Designing a minibinder against a MaoC-like domain-containing protein

A phenylalanine juts from a helix of the target, a MaoC-like domain-containing protein from Pseudomonadota, forming an aromatic patch with a nearby tryptophan. A second helix and the edge of a sheet extend the site.

Target sequence: MSYAAGEALPPFVIESVSPDAMKQWAVFLADPNPIHLNVEVVKAKGLGDRVINQGPINVAYMMNMLMAAFPDGRIERMESRFLDNVYGGEKAVVSGTVTAVDGDRIDCAVQLDVDGRGTVNSATATIELTR

Starting binder, 66 residues long: MSFKVDLKLSPNMSLVYDPDTNTLSVVKTEDGKTKRYSRRLKRKLKSSKEVIEYFAGISPPDFELD

All structures and binding effects here are computed predictions rather than measurements. Each step makes substitutions in the parent, the best binder so far.

Binder Phe55, in the helix, nestles against target Trp25, Pro56, Ala60 and Met63, while binder Phe63, in a loop, meets target Ala21 and Gln24. Would phenylalanine 55 to lysine with phenylalanine 63 to histidine mature affinity? No, predicted affinity erodes, and the parent stays. No reliable binding pose emerges. Burying a charge among nonpolar residues is a likely cost, though either substitution could be responsible.

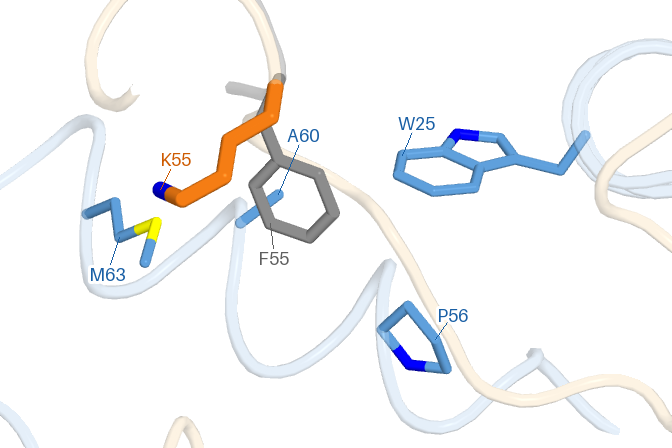
Phenylalanine 55 to lysine, overlaid on the parent's pose, with the old side chain gray, the new one orange, and target Trp25, Pro56, Ala60 and Met63 blue. Only one of the repeated predictions is pictured each time, with dashes for its possible hydrogen bonds; the text goes by what most predictions agree on, which may be fewer bonds.

Binder Pro11, in a loop, rests on target Glu79, while binder Glu30, in the third strand, has no stable contact. Proline 11 to glutamate with glutamate 30 to lysine: keep or toss? Keep; predicted binding improves, making this the parent. Binder Glu11 only grazes target Glu79 and Ser80, and the lysine finds no partner, so the contacts leave the gain unexplained.

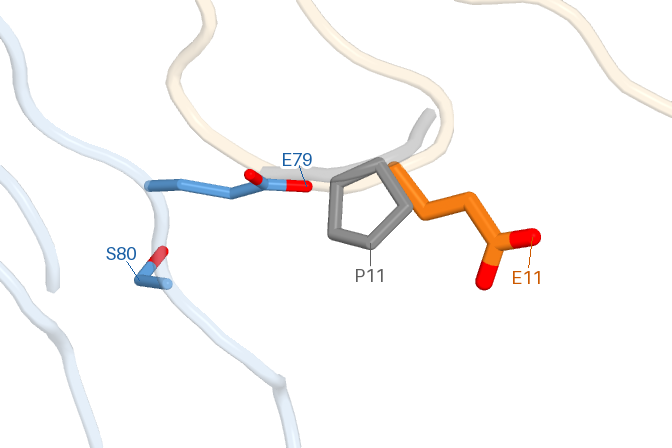
Proline 11 to glutamate, beside target Glu79 and Ser80.

In this parent's helix, Ser59 brushes target Trp25, Ile57 and Ala60. Is serine 59 to alanine something I'd regret ordering? No, it improves modelled binding and is carried forward. The alanine settles against target Ala60 and Tyr61, binder Ala56 reaches target Met67, and binder Ile58 gains a backbone hydrogen bond to target Trp25. A methyl probably suits these largely nonpolar surroundings better than a hydroxyl, and alanine also favors helices.

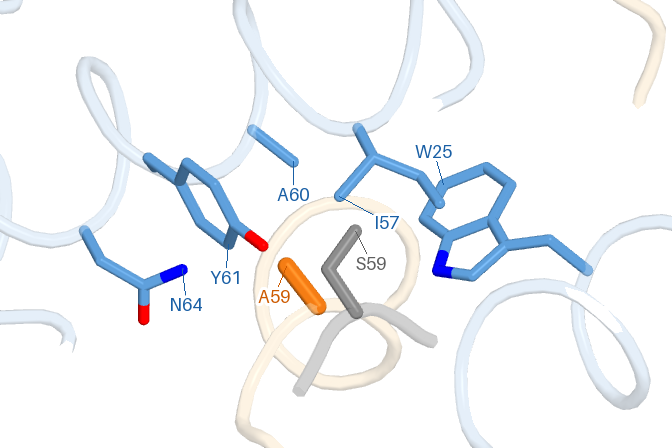
Serine 59 to alanine, among target Trp25, Ile57, Ala60, Tyr61 and Asn64.

On the binder's third strand, Thr23 has no lasting contact and Leu24 meets target Phe28. Binder Ile58, in the helix, lies against target Trp25 and Phe28, and binder Pro60, just beyond, skims target Asn64. Would threonine 23 to isoleucine, leucine 24 to isoleucine, isoleucine 58 to valine and proline 60 to asparagine mature affinity? Yes, predicted affinity rises greatly, and this becomes the parent.

Binder Val58 and Asn60 both make backbone hydrogen bonds to target Gln24, and binder Pro61 reaches target Ser18. Packing against target Phe28 survives, though some contacts elsewhere go. Replacing proline frees a backbone amide and may let the loop settle closer, but no substitution can be credited alone.

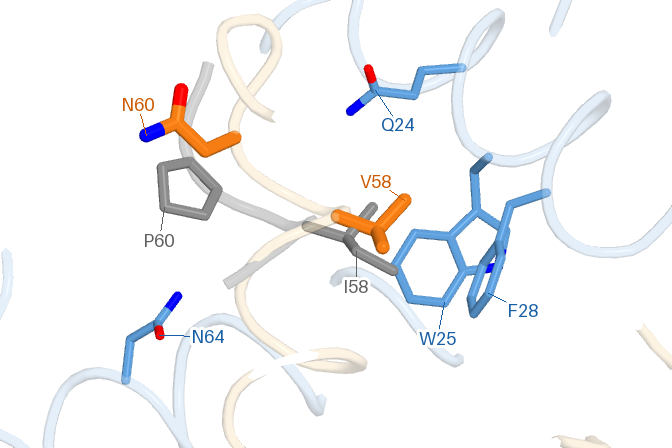
Isoleucine 58 to valine and proline 60 to asparagine, with target Gln24, Trp25, Phe28 and Asn64.

Binder Ser48, early in the helix, only just reaches target Arg74. Serine 48 to alanine: keep or toss? Either; computed binding is about the same, so the parent stays. The alanine has no stable contact, suggesting that the serine's light touch contributes little.

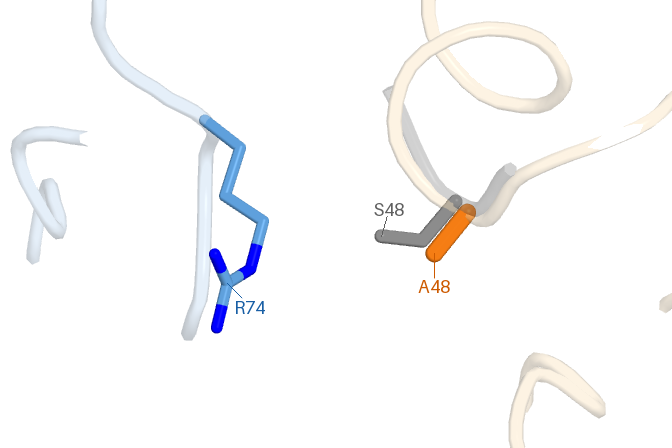
Serine 48 to alanine, near target Arg74.

On the binder's first strand, Lys8 forms a salt bridge with target Glu79, while Leu9 touches target Val59 and pairs backbones with target Ser80. Binder Ala56 contacts target Ala60 and Asn64, and binder Pro61 covers target Ser18, Asp20 and Ala21. Would I regret ordering lysine 8 to phenylalanine, leucine 9 to phenylalanine, alanine 56 to lysine and proline 61 to glutamine? Probably; predicted binding gets far worse, with no dependable pose, and the set is dropped. Crowding and the lost charge pair are plausible causes that cannot be separated here.

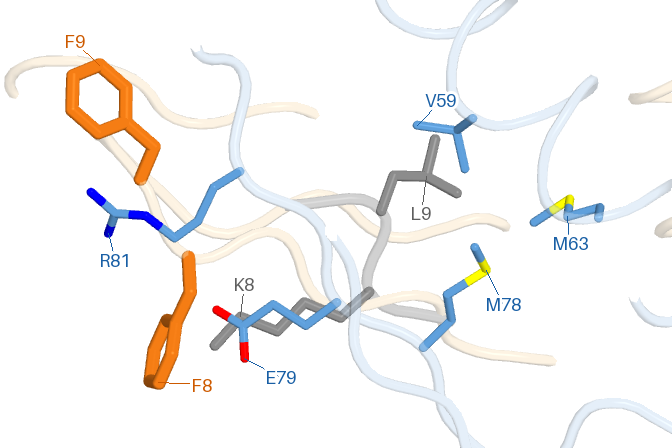
Leucine 9 and lysine 8, each to phenylalanine, overlaid on the parent's pose beside target Val59, Met63, Met78, Glu79 and Arg81.

Binder Arg40, in the fourth strand, and Lys46, in the following loop, have no regular target partners. Would arginine 40 to lysine with lysine 46 to arginine mature affinity? No, expected affinity stays flat and the parent stands. Both substitutions preserve charge, and neither creates a contact.

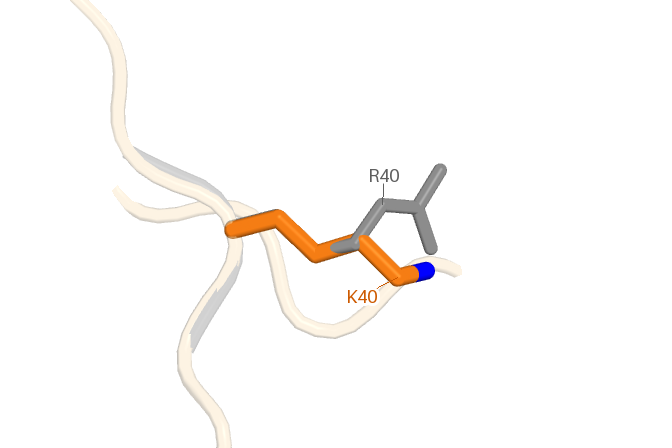
Arginine 40 to lysine, with no target residue close enough to draw.

Binder Lys8 pairs with target Glu79, and binder Ala56 sits against target Ala60. On the binder's fourth strand, Tyr37 meets target Leu29 and Asp31, while Arg39 lies on target Phe28 and hydrogen-bonds to the backbone of target Val27. Lysine 8 to glutamine, tyrosine 37 to phenylalanine, arginine 39 to lysine and alanine 56 to aspartate: keep or toss? Toss; modelled binding worsens sharply. The variant cannot be placed with confidence. A buried aspartate is one suspect, but the other substitutions may share the blame.

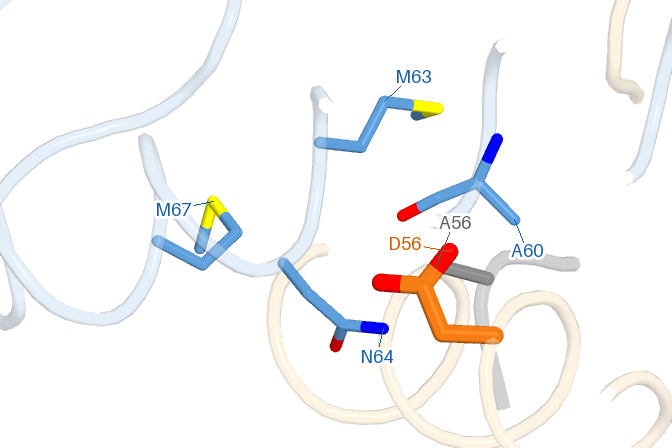
Alanine 56 to aspartate, facing target Ala60, Met63, Asn64 and Met67.

Binder Val58 tucks against target Gln24, Trp25 and Phe28. Is valine 58 to glutamine an order I'd regret? Probably; predicted binding gets worse, so valine stays. Glutamine still touches both rings, but binder positions 58 and 60 lose their backbone hydrogen bonds to target Gln24, and binder Pro61 leaves target Ser18 and Asp20. A compact nonpolar side chain seems to seat this region better.

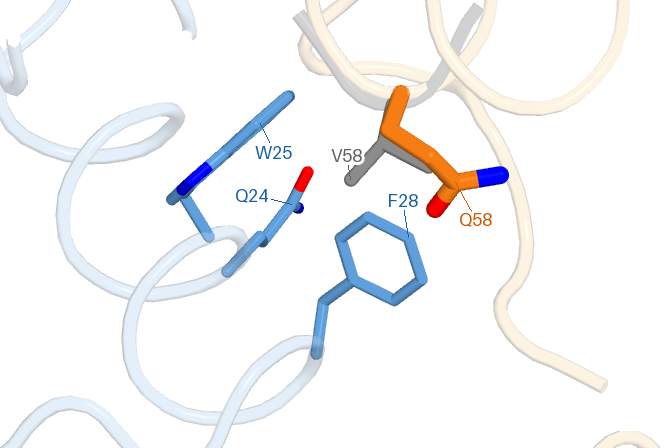
Valine 58 to glutamine, against target Gln24, Trp25 and Phe28.

Binder Ala56 faces target Ala60 and makes a backbone hydrogen bond to target Asn64. Would alanine 56 to leucine count as affinity-maturing? No, computed affinity erodes severely, and alanine remains. Leucine touches target Ala60, Met63 and Asn64, and contacts appear elsewhere, but the backbone bond goes. Binder Arg39, Lys49 and Ile52 also lose their holds on target Val27, Gly73 and Ile75, respectively. The added bulk probably shifts the whole binder.

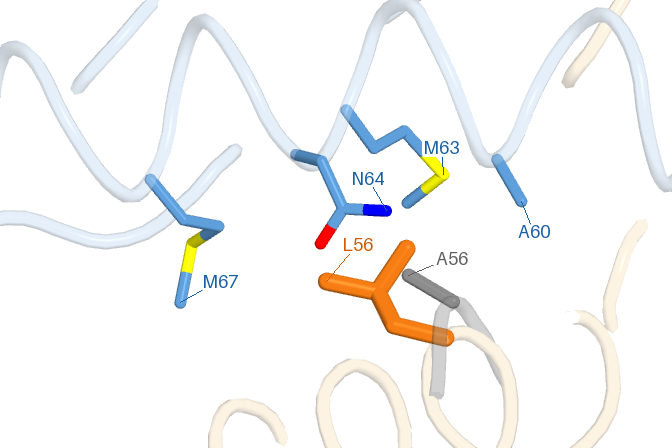
Alanine 56 to leucine, facing target Ala60, Met63, Asn64 and Met67.

Binder Glu53, in the helix, leans on target Met67. Binder Lys8, Arg39 and Pro61 engage the target around Glu79, Phe28 and Ala21, respectively. Lysine 8 to methionine, arginine 39 to phenylalanine, glutamate 53 to isoleucine and proline 61 to isoleucine: keep or toss? Toss; predicted binding is much worse. No convincing pose remains to explain why, although these oily side chains cannot supply the former salt bridge or hydrogen bond.

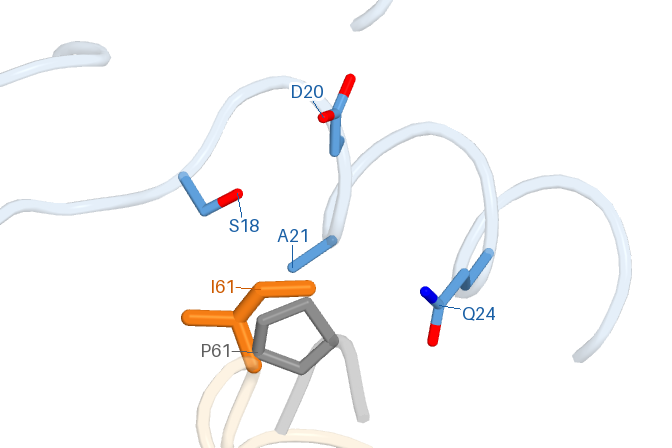
Proline 61 to isoleucine, near target Ser18, Asp20, Ala21 and Gln24.

Binder Glu50 lies in the helix without a persistent target contact. Would I regret ordering glutamate 50 to aspartate? Not really; modelled binding is essentially unchanged, and the parent stays. The shorter side chain keeps its charge and likewise engages nothing.

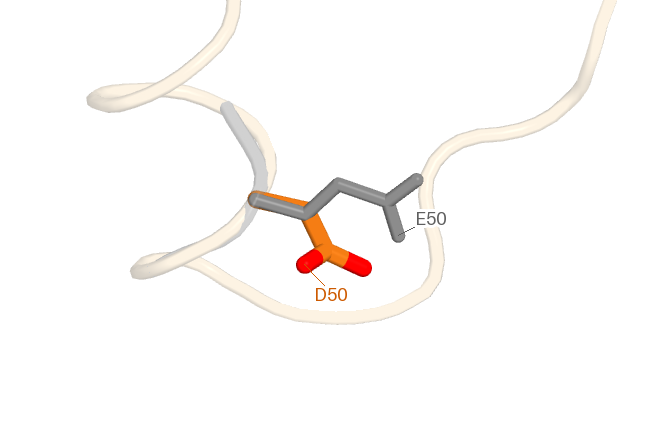
Glutamate 50 to aspartate, with no target residue in drawing range.

Binder Arg39 holds target Val27 and Phe28, while binder Pro61 rests on target Ser18, Asp20 and Ala21. Would arginine 39 to histidine with proline 61 to glycine mature affinity? No, predicted affinity falls steeply, and the pair is discarded. Histidine still meets target Phe28 but loses the hydrogen bond, glycine merely grazes target Gln24, and binder Val58 lets go of that glutamine. Shorter reach and a floppier loop could each contribute.

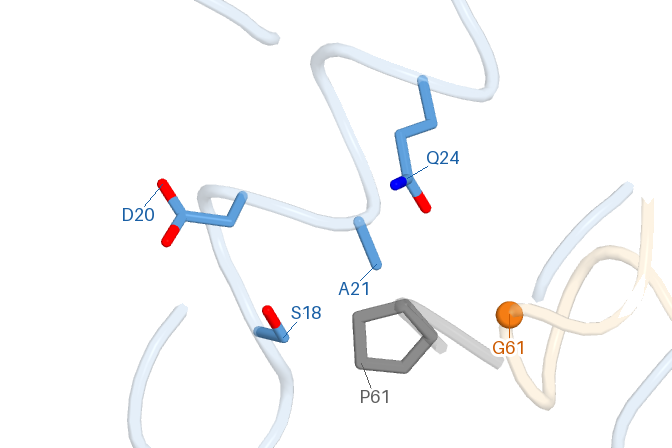
Proline 61 to glycine, near target Ser18, Asp20, Ala21 and Gln24.

Neither binder Thr34, in the fourth strand, nor binder Lys46 consistently touches the target. Threonine 34 to glutamate with lysine 46 to arginine: keep or toss? Either; expected binding hardly moves, and the parent is retained. The new residues also lack contacts, which probably explains the indifference.

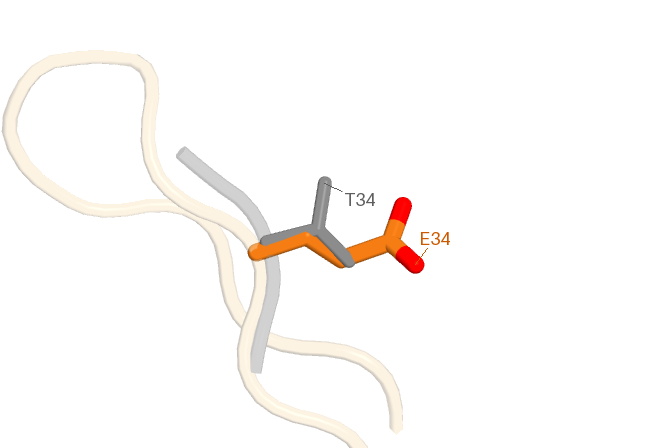
Threonine 34 to glutamate, with no target residue near enough to show.

Binder Leu7, in the first strand, lies along target Arg77. Is leucine 7 to valine something I'd regret ordering? Probably; computed binding weakens, so leucine stays. Valine scarcely reaches target Met78, binder Met13 loses target Phe82, and binder Pro61 loses target Ser18 and Asp20. Leucine's extra length may help steady the binder against the target's sheet.

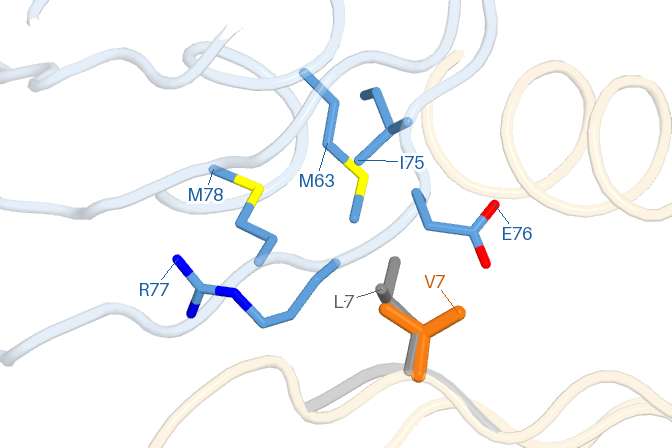
Leucine 7 to valine, beside target Met63, Ile75, Glu76, Arg77 and Met78.

Binder Lys49, in the helix, hydrogen-bonds to the backbone of target Pro71 and Gly73. Would lysine 49 to glutamate mature affinity? No, predicted affinity stays about level, and lysine is retained. Glutamate gives up those bonds and rests against target Arg74, whose opposite charge may compensate.

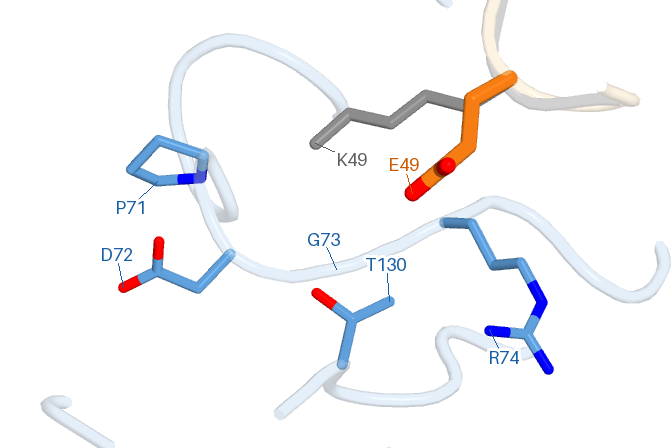
Lysine 49 to glutamate, near target Pro71, Asp72, Gly73 and Arg74.

Binder Met1, at the chain's tip, has no settled contact with the target. Methionine 1 to glycine: keep or toss? Keep; modelled binding improves, and this becomes the parent. Glycine has no target partner either, so the contacts offer no explanation.

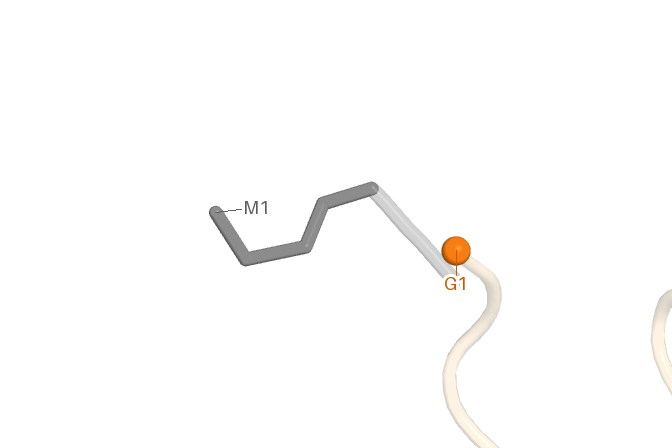
Methionine 1 to glycine, with the old binder laid onto the new pose and no target residue close enough to draw.

That variant is the best overall, predicted to bind far better than the start. It carries Gly1, Glu11, Ile23, Ile24, Lys30, Val58, Ala59 and Asn60, and its interface is modelled with confidence.

Final sequence: GSFKVDLKLSENMSLVYDPDTNIISVVKTKDGKTKRYSRRLKRKLKSSKEVIEYFAGVANPDFELD

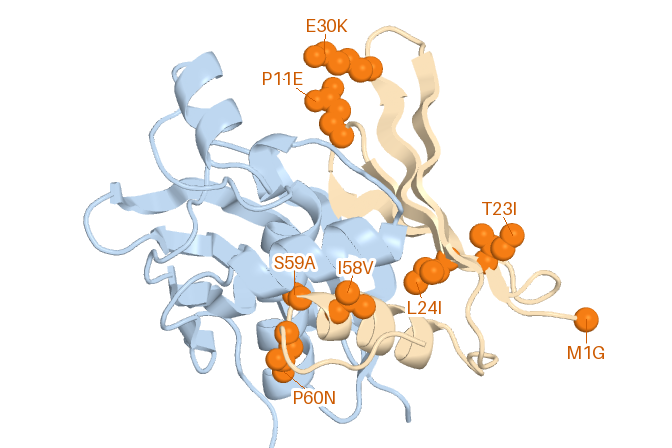
The final complex, with the target pale blue, the binder pale orange, and side chains that differ from the start as orange spheres.

The predictions favor a binder that covers target Trp25 and Phe28 with nonpolar and aromatic side chains, here binder Ile24, Tyr54, Phe55, Val58 and Leu65. Binder Ile52 extends that surface to target Met63, Met67 and Ile75. Where the binder's helix meets target Ala60, small residues are preferred: single substitutions favor alanine over leucine at binder position 56 and over serine at 59.

Around this core, the favored binder has leucine's reach at position 7, backbone pairing from Leu9 to target Ser80, and backbone hydrogen bonds from positions 58 and 60 to target Gln24. Binder Lys8, Arg39 and Pro61 look worth keeping for a salt bridge, a hydrogen bond and loop packing, although, like Phe55, they are only ever changed in groups. Binder position 49 accepts lysine or glutamate. For predicted affinity, avoid bulk at binder position 56, a long polar side chain at 58, a shortened one at 7 and, less certainly, charge at 55 or 56.